# Changing a nanobody's interface with a CsbD-like protein

The target is a small CsbD-like domain-containing protein from Bacteroidota. Its site is a largely helical surface that mixes hydrophobic and charged side chains, and the binder is a nanobody (VHH). All structures and binding effects here come from computation, not from experiment.

Target sequence: MDKLQLKGKWNQLKGAVKQEWADLTDDDLLYVEGKEDELLGRIQEKTGKAKDELLTWLDKKIKDLD

Starting nanobody: QVQLVESGGGLVQAGGSLRLSCAASRSIIEISTIGWYRQAPGKQRELVADITSRGSTNYADSVKGRFTIARDNAKNTAYLQMNSLKPEDTAVYYCNARHEIFRSFQLWGQGTQVTVSS

The predicted pose of the binder on its target:
């Protein structure tokens, strides 16, 4: 994935994230360009998943949206 | 979990060549800036070369013209071709992968020893 894919597809990815981890809220998933590390941190905090696991999952989902 | 594994280090005479490899999972290499760093005994770790996901390269002045960094995303591997090796190139070489969007995420390998004898 690259930054344009993430930015352009975040609303679709957010839906998939909420389906996978129902405890995440819209506030947890607020996307701000330049603050992607904070977004990943909020997801990690609530899911307990390792960063590499979350990043692998996100990359797969963004590729599946094509 | 994803890990970086370096290989290709060893002992070589001055003027010789070595090719280092750094292997990882496909998603990490493809979407990361891959860097080679080195650390000689008693010195700080220093950047040797890096290559972005889009193929832009950067080299330390001390290795320009002698070392070439490359990536093969199909094999999920990055390479450092080291030519015209000098004794001052002796160090432990580390591979690093830093995510280009989630920049707090990075991986380090365990290192591979390169020893250049005069």
């Amino acid at each position: 994935m690259d930054k344009l894919q993430l930015k352009g597809k975040w609303n679709q990815l957010k839906g998939a994230v909420k389906q996978e981890w129902a405890d995440l809220t819209d506030d947890d998933l607020l996307y701000v360009e330049g603050k992607e590390d904070e977004l990943l941190g909020r997801i990690q905090e609530k899911t307990g998943k390792a960063k590499d696991e979350l990043l692998t999952w996100l990359d797969k989902k963004i590729k599946d949206l094509d | 979990q994803v890990q970086l594994v370096e290989s290709g280090g060893g002992l070589v005479q001055a003027g010789g060549s070595l090719r280092l490899s750094c292997a990882a999972s496909r998603s990490i290499i493809e979407i990361s800036t891959i860097g080679w760093y080195r650390q000689a005994p008693g010195k700080q770790r220093e950047l040797v070369a890096d290559i972005t996901s889009r193929g832009s390269t950067n080299y330390a002045d001390s290795v320009k013209g002698r070392f070439t960094i490359a990536r093969d995303n199909a094999k999920n591997t990055a390479y450092l071709q080291m030519n015209s090796l000098k004794p001052e190139d002796t160090a432990v070489y580390y591979c690093n992968a830093r995510h280009e969007i989630f920049r707090s995420f990075q991986l380090w390998g365990q290192g591979t020893q390169v020893t250049v004898s005069s």

Numbering is sequential along each chain, with no antibody scheme. Initially, binder CDR3 lies against target L6, E36, L40 and L55 and hydrogen bonds to target D37 and K51, while CDR1 reaches target M1 and K63. Every change is in the binder. Each mutant is built from and compared with the reference, meaning the best design so far.

## 1. R54K and F105L

R54 in CDR2 has no steady target contact, while F105 in CDR3 rests against target K51, D52 and L55. The pair is computed to be unfavorable, and the model cannot place the mutant confidently. Losing the aromatic ring is the likelier cause, though neither change is tested alone.

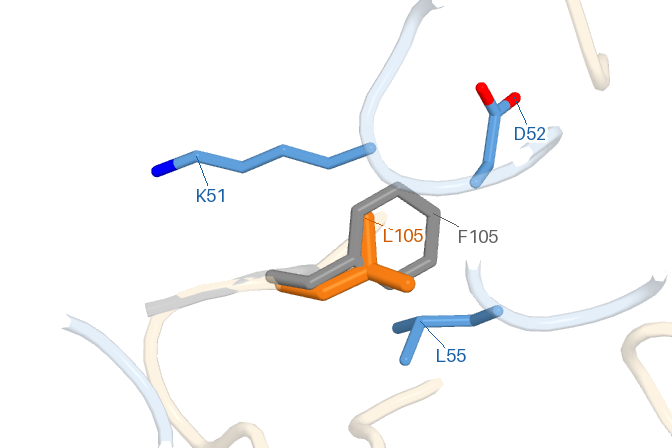
F105L beside target K51, D52 and L55, with the old side chain gray, the new one orange and target residues blue. Only one of the repeated predictions is pictured each time, with dashes for its possible hydrogen bonds; a bond that most other predictions lack is treated as absent in the text.

## 2. S104T and F105A

S104 in CDR3 hydrogen bonds to target D37 and K51, next to where F105 covers target K51, D52 and L55. This mutant is inferior by the score and has no reliable pose. Alanine removes most of the packing surface and threonine may crowd the hydrogen bonds, so either could be responsible.

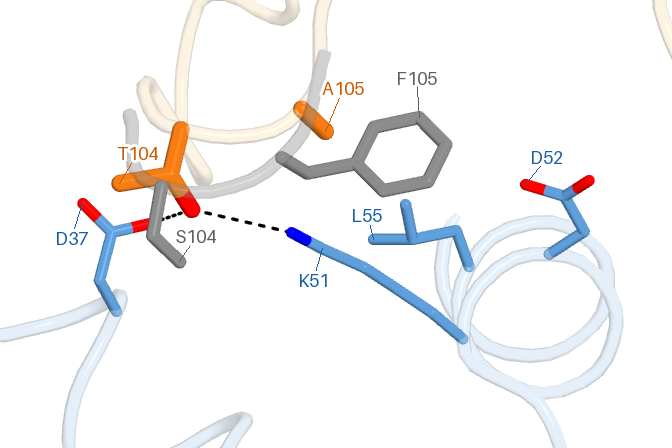
S104T and F105A with target D37, K51, D52 and L55.

## 3. I101W and R103M

In CDR3, I101 touches target D2, K3 and E36, and the R103 backbone bonds to target D37. By the model, the mutant is less likely to bind. Its placement is uncertain. Tryptophan may be too bulky, or losing arginine's charge near acidic target residues may matter.

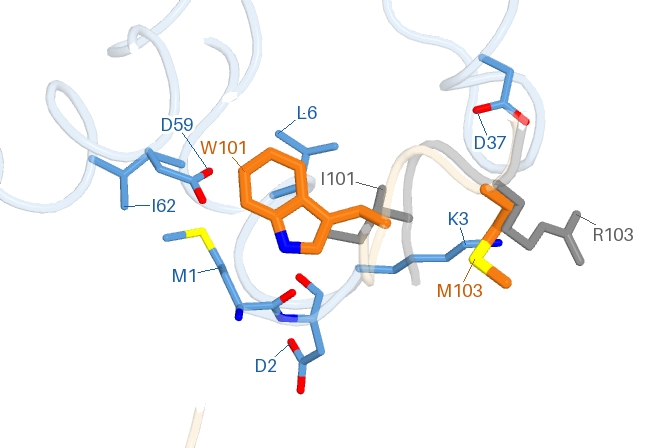
I101W and R103M with target residues including D2, K3, L6 and D37.

## 4. I101L

This change moves a branch in the side chain that meets target D2, K3 and E36. It is computed to be unfavorable. No dependable pose emerges, so contacts cannot explain why leucine does worse in this setting.

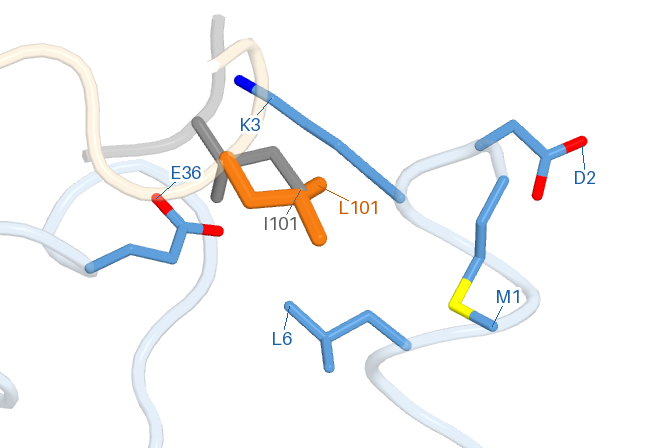
I101L near target M1, D2, K3, L6 and E36.

## 5. I31L

I31 in CDR1 leans on target M1. The leucine mutant is superior by the score and becomes the reference.

The pose shifts, and L31 meets target L4, D59, I62 and K63. Binder H99 gains a hydrogen bond to target D59, while CDR3 gives up contacts with target D2, K3 and L6. Leucine branches farther from the backbone, which may let CDR1 settle against the helix.

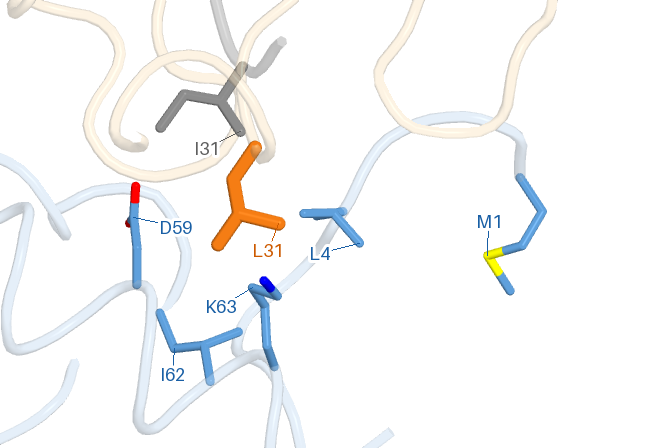
I31L among target M1, L4, D59, I62 and K63.

## 6. S53D and S56D

These CDR2 serines only graze target L4 and D2, respectively. Replacing both is computed to be unfavorable. Binder D53 just brushes target M1, binder D56 finds no steady partner, and S104 loses its packing against target D37. The added carboxylates may be repelled by target D2 while gaining no salt bridge.

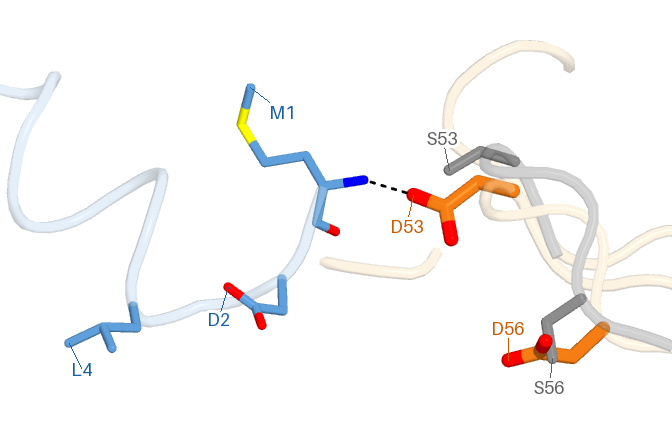
S53D and S56D near target M1, D2 and L4.

## 7. E30T

E30 in CDR1 lies against target K63 and forms a salt bridge with it. The mutant is about level by the score, and the reference stays. T30 keeps the packing without the charge pair, suggesting that the salt bridge adds little.

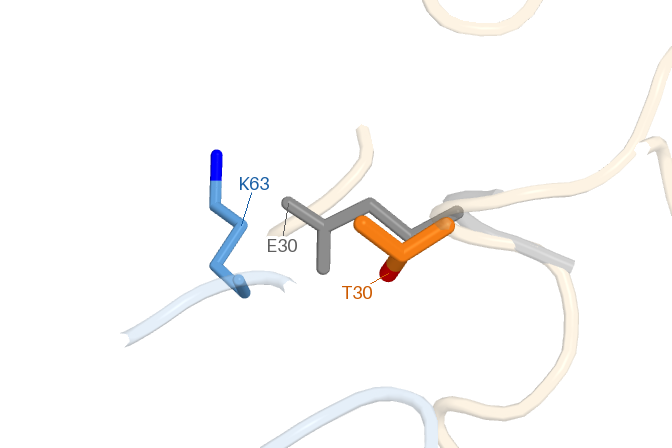
E30T beside target K63.

## 8. I29L and E30T

I29 in CDR1 has no steady target contact, and E30 again pairs with target K63. Together the changes are computed to be favorable, and both join I31L in the reference.

In a shifted pose, the L29 and T30 backbones and the T30 hydroxyl hydrogen bond to target D59. Binder S27 now bonds to target D59 and K63 and touches K60, while binder H99 releases target D59. Backbone amides and small hydroxyls suit a carboxylate, which may explain the gain. Since E30T alone is neutral, I29L appears necessary, but whether it is sufficient is untested.

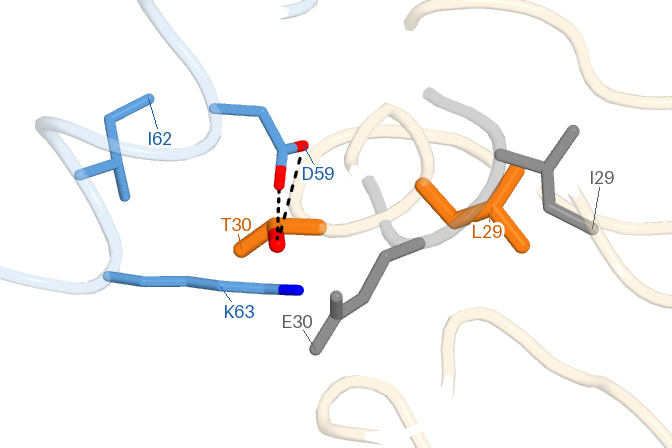
I29L and E30T with target D59, I62 and K63.

## 9. E100I

E100 in CDR3 makes no consistent contact with the target. With isoleucine there, the nanobody is less likely to bind, by the model. I100 does reach target D2, but a hydrocarbon offers little to a carboxylate, and glutamate may better suit these polar surroundings.

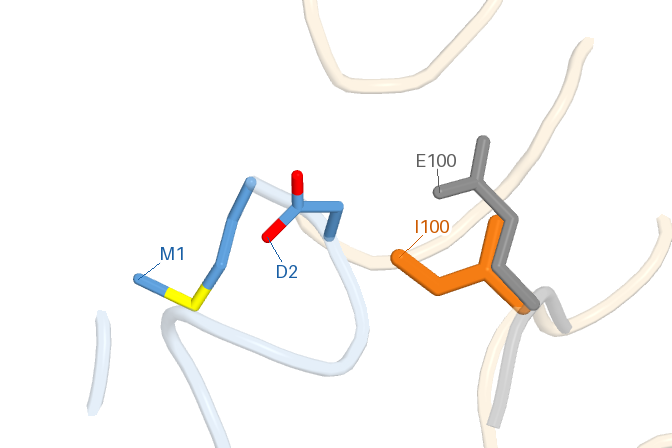
E100I near target M1 and D2.

## 10. S27T and F102E

S27 in CDR1 bonds to target D59 and K63, and F102 in CDR3 nestles among target L6, E36, L40, L55 and L58. The mutant is far inferior by the score and cannot be placed with confidence. Burying a charge among leucines, beside another glutamate, is probably costly, although S27T may contribute.

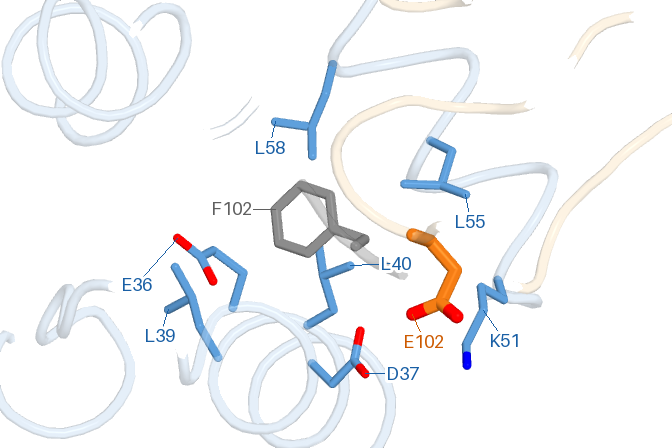
F102E with target residues including E36, L39, L40, L55 and L58.

## 11. L29Q

L29 holds target D59 through its backbone. Glutamine is computed to be strongly unfavorable. Q29 touches target L55 and D59 and bonds to T56, but binder S27 loses its hold on target D59, K60 and K63. The new side chain seems to gain its contacts at the expense of the loop's arrangement.

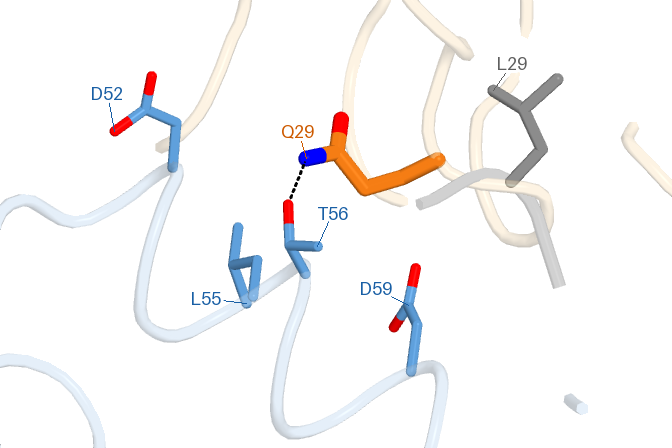
L29Q with target D52, L55, T56 and D59.

## 12. T30R

T30 bonds to target D59 through both backbone and hydroxyl. By the score, arginine is inferior. R30 bonds to the backbone of target D59 and lies along K63. Meanwhile, binder L29 loses its bond to target D59, and S27 parts from target K60 and K63. A long cation probably fits this compact network poorly.

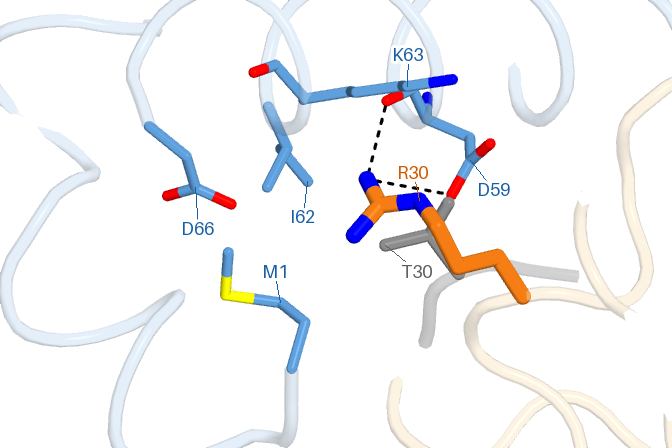
T30R with target residues including D59, I62, K63 and D66.

## 13. L31G

In the current reference, L31 sits against target I62. Removing its side chain makes the mutant much less likely to bind, by the model. G31 only skims target M1, and S27 loses target D59, K60 and K63. Lost hydrophobic packing and added flexibility may both unsettle CDR1.

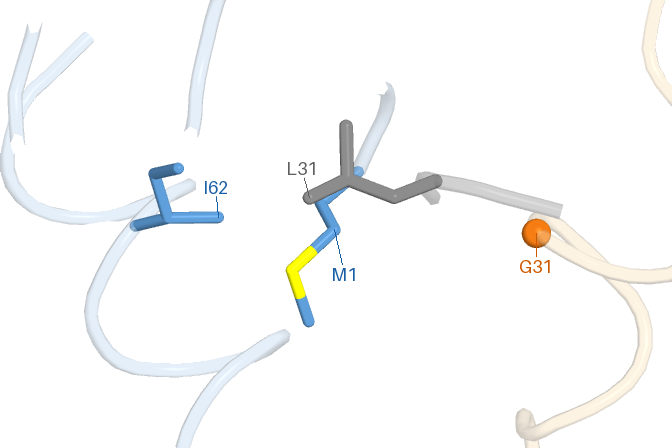
L31G near target M1 and I62.

## 14. F105M

The F105 ring spans target K51, D52 and L55. Methionine is computed to be very unfavorable. M105 keeps target D52 and L55 but misses K51, the pose shifts, and S27 loses its hydrogen bonds. A flexible chain apparently cannot position the binder as the flat ring does.

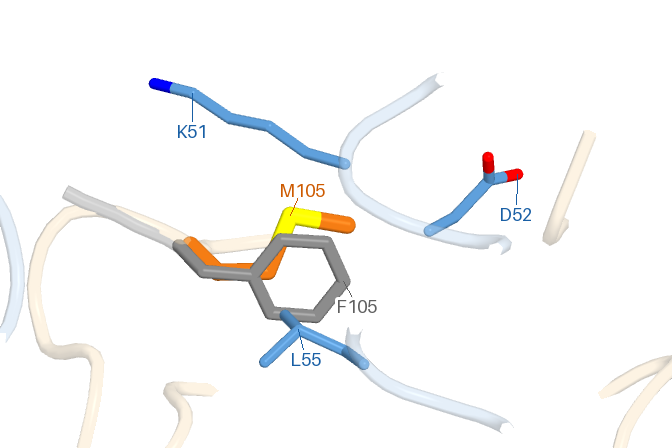
F105M against target K51, D52 and L55.

## 15. F105Y

This change adds a hydroxyl to the same ring on target K51, D52 and L55. The result is far inferior by the score. Y105 retains those neighbors, so local contacts do not explain the drop. S27 again loses target D59, K60 and K63, hinting that accommodating the hydroxyl disturbs CDR1.

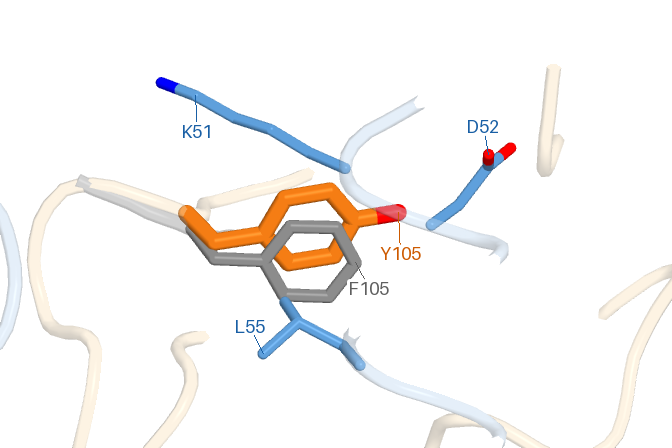
F105Y against target K51, D52 and L55.

## 16. S27L

S27, which bonds to target D59 and K63 and touches K60, now changes alone. By the model, this mutant is much less likely to bind. L27 keeps only target K60, and the backbone bonds from L29 and T30 to target D59 also disappear. The small hydroxyl side chain probably supports the whole network.

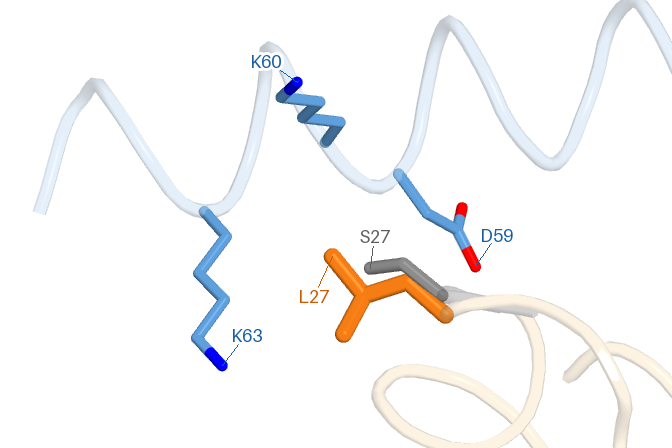
S27L beside target D59, K60 and K63.

## 17. E100P and F102P

E100 lacks a steady partner, whereas F102 contacts target L6, E36, L40, L55 and L58. The double change is computed to be highly unfavorable, with no trustworthy pose. Prolines restrict the backbone and may distort CDR3, and the aromatic ring is lost too. These effects cannot be separated.

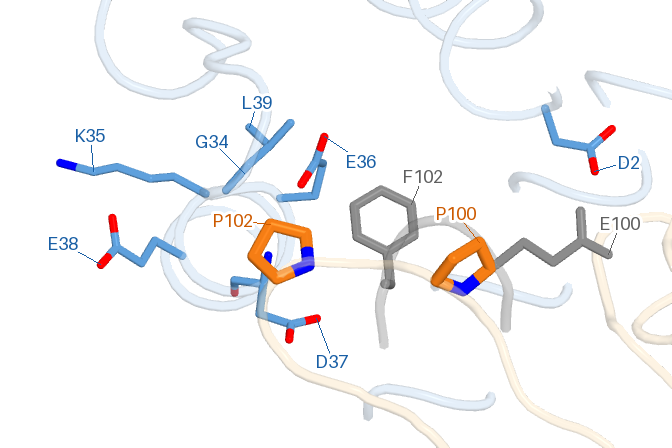
E100P and F102P laid onto the reference pose, near target residues including D2, E36, D37 and L39.

## 18. I101L

I101 now touches target K3, L6 and E36, in a reference carrying I29L, E30T and I31L. Here leucine is superior by the score and is carried forward.

L101 reaches target W10 and Y31 as well as L6 and E36, and binder E100 gains a hydrogen bond to the backbone of target M1. The same change is unfavorable in mutant 4, so the pose shifts accompanying the CDR1 changes plausibly bring these aromatic residues within reach.

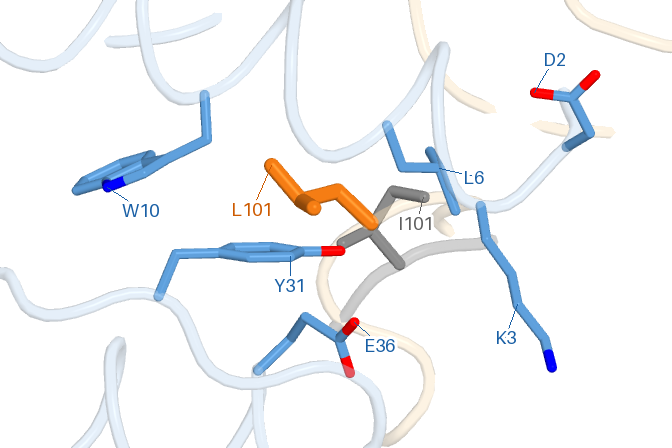
I101L with target residues including L6, W10, Y31 and E36.

## 19. S27Y

S27 still bonds to target D59 and K63 and rests on K60. Tyrosine is computed to be strongly unfavorable. Y27 makes only glancing contact with target T56, D59 and K63, and hydrogen bonds from binder N76 to target K63 and from E100 to target M1 are lost. A hydroxyl on so large a ring probably cannot take the place of serine's.

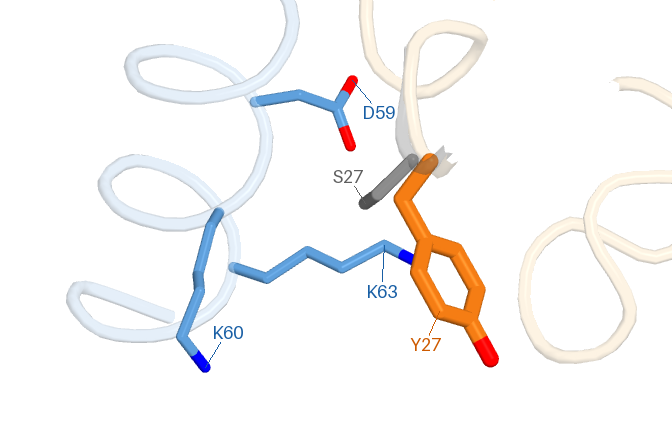
S27Y beside target D59, K60 and K63.

## The final design and what the target wants

The best design is mutant 18, carrying I29L, E30T, I31L and I101L. It is far superior to the start by the score, and its interface is predicted with confidence.

Final nanobody: QVQLVESGGGLVQAGGSLRLSCAASRSILTLSTIGWYRQAPGKQRELVADITSRGSTNYADSVKGRFTIARDNAKNTAYLQMNSLKPEDTAVYYCNARHELFRSFQLWGQGTQVTVSS

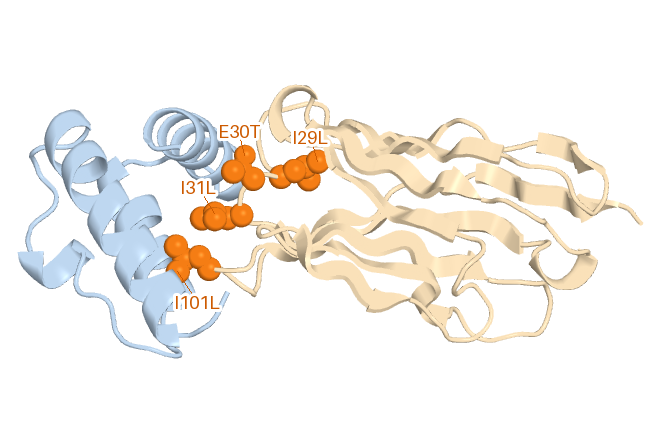
The whole final complex, with the target pale blue, the binder pale orange and side chains that differ from the start as orange spheres.

In CDR3, the predictions favor hydrophobic side chains of particular shapes. F102 sits among target W10, E36, L39, L40, L55 and L58, and F105 covers target K51, D52 and L55, where neither methionine nor tyrosine substitutes well. Between them, the R103 backbone and S104 hold target D37. Leucine at 101 is favored only with the altered CDR1.

In CDR1, the predictions favor small hydrogen bond donors around target D59: serine at 27 and threonine at 30, accompanied by leucine at 29 and by leucine at 31 against target I62. They disfavor bulk at 27, glutamine at 29, arginine at 30, glycine at 31, isoleucine at 100 and paired aspartates in CDR2. Charge or proline at 102 also looks harmful, though each appears only in a double mutant. Above all, they favor keeping both CDR3 phenylalanines seated and the CDR1 network around target D59 intact.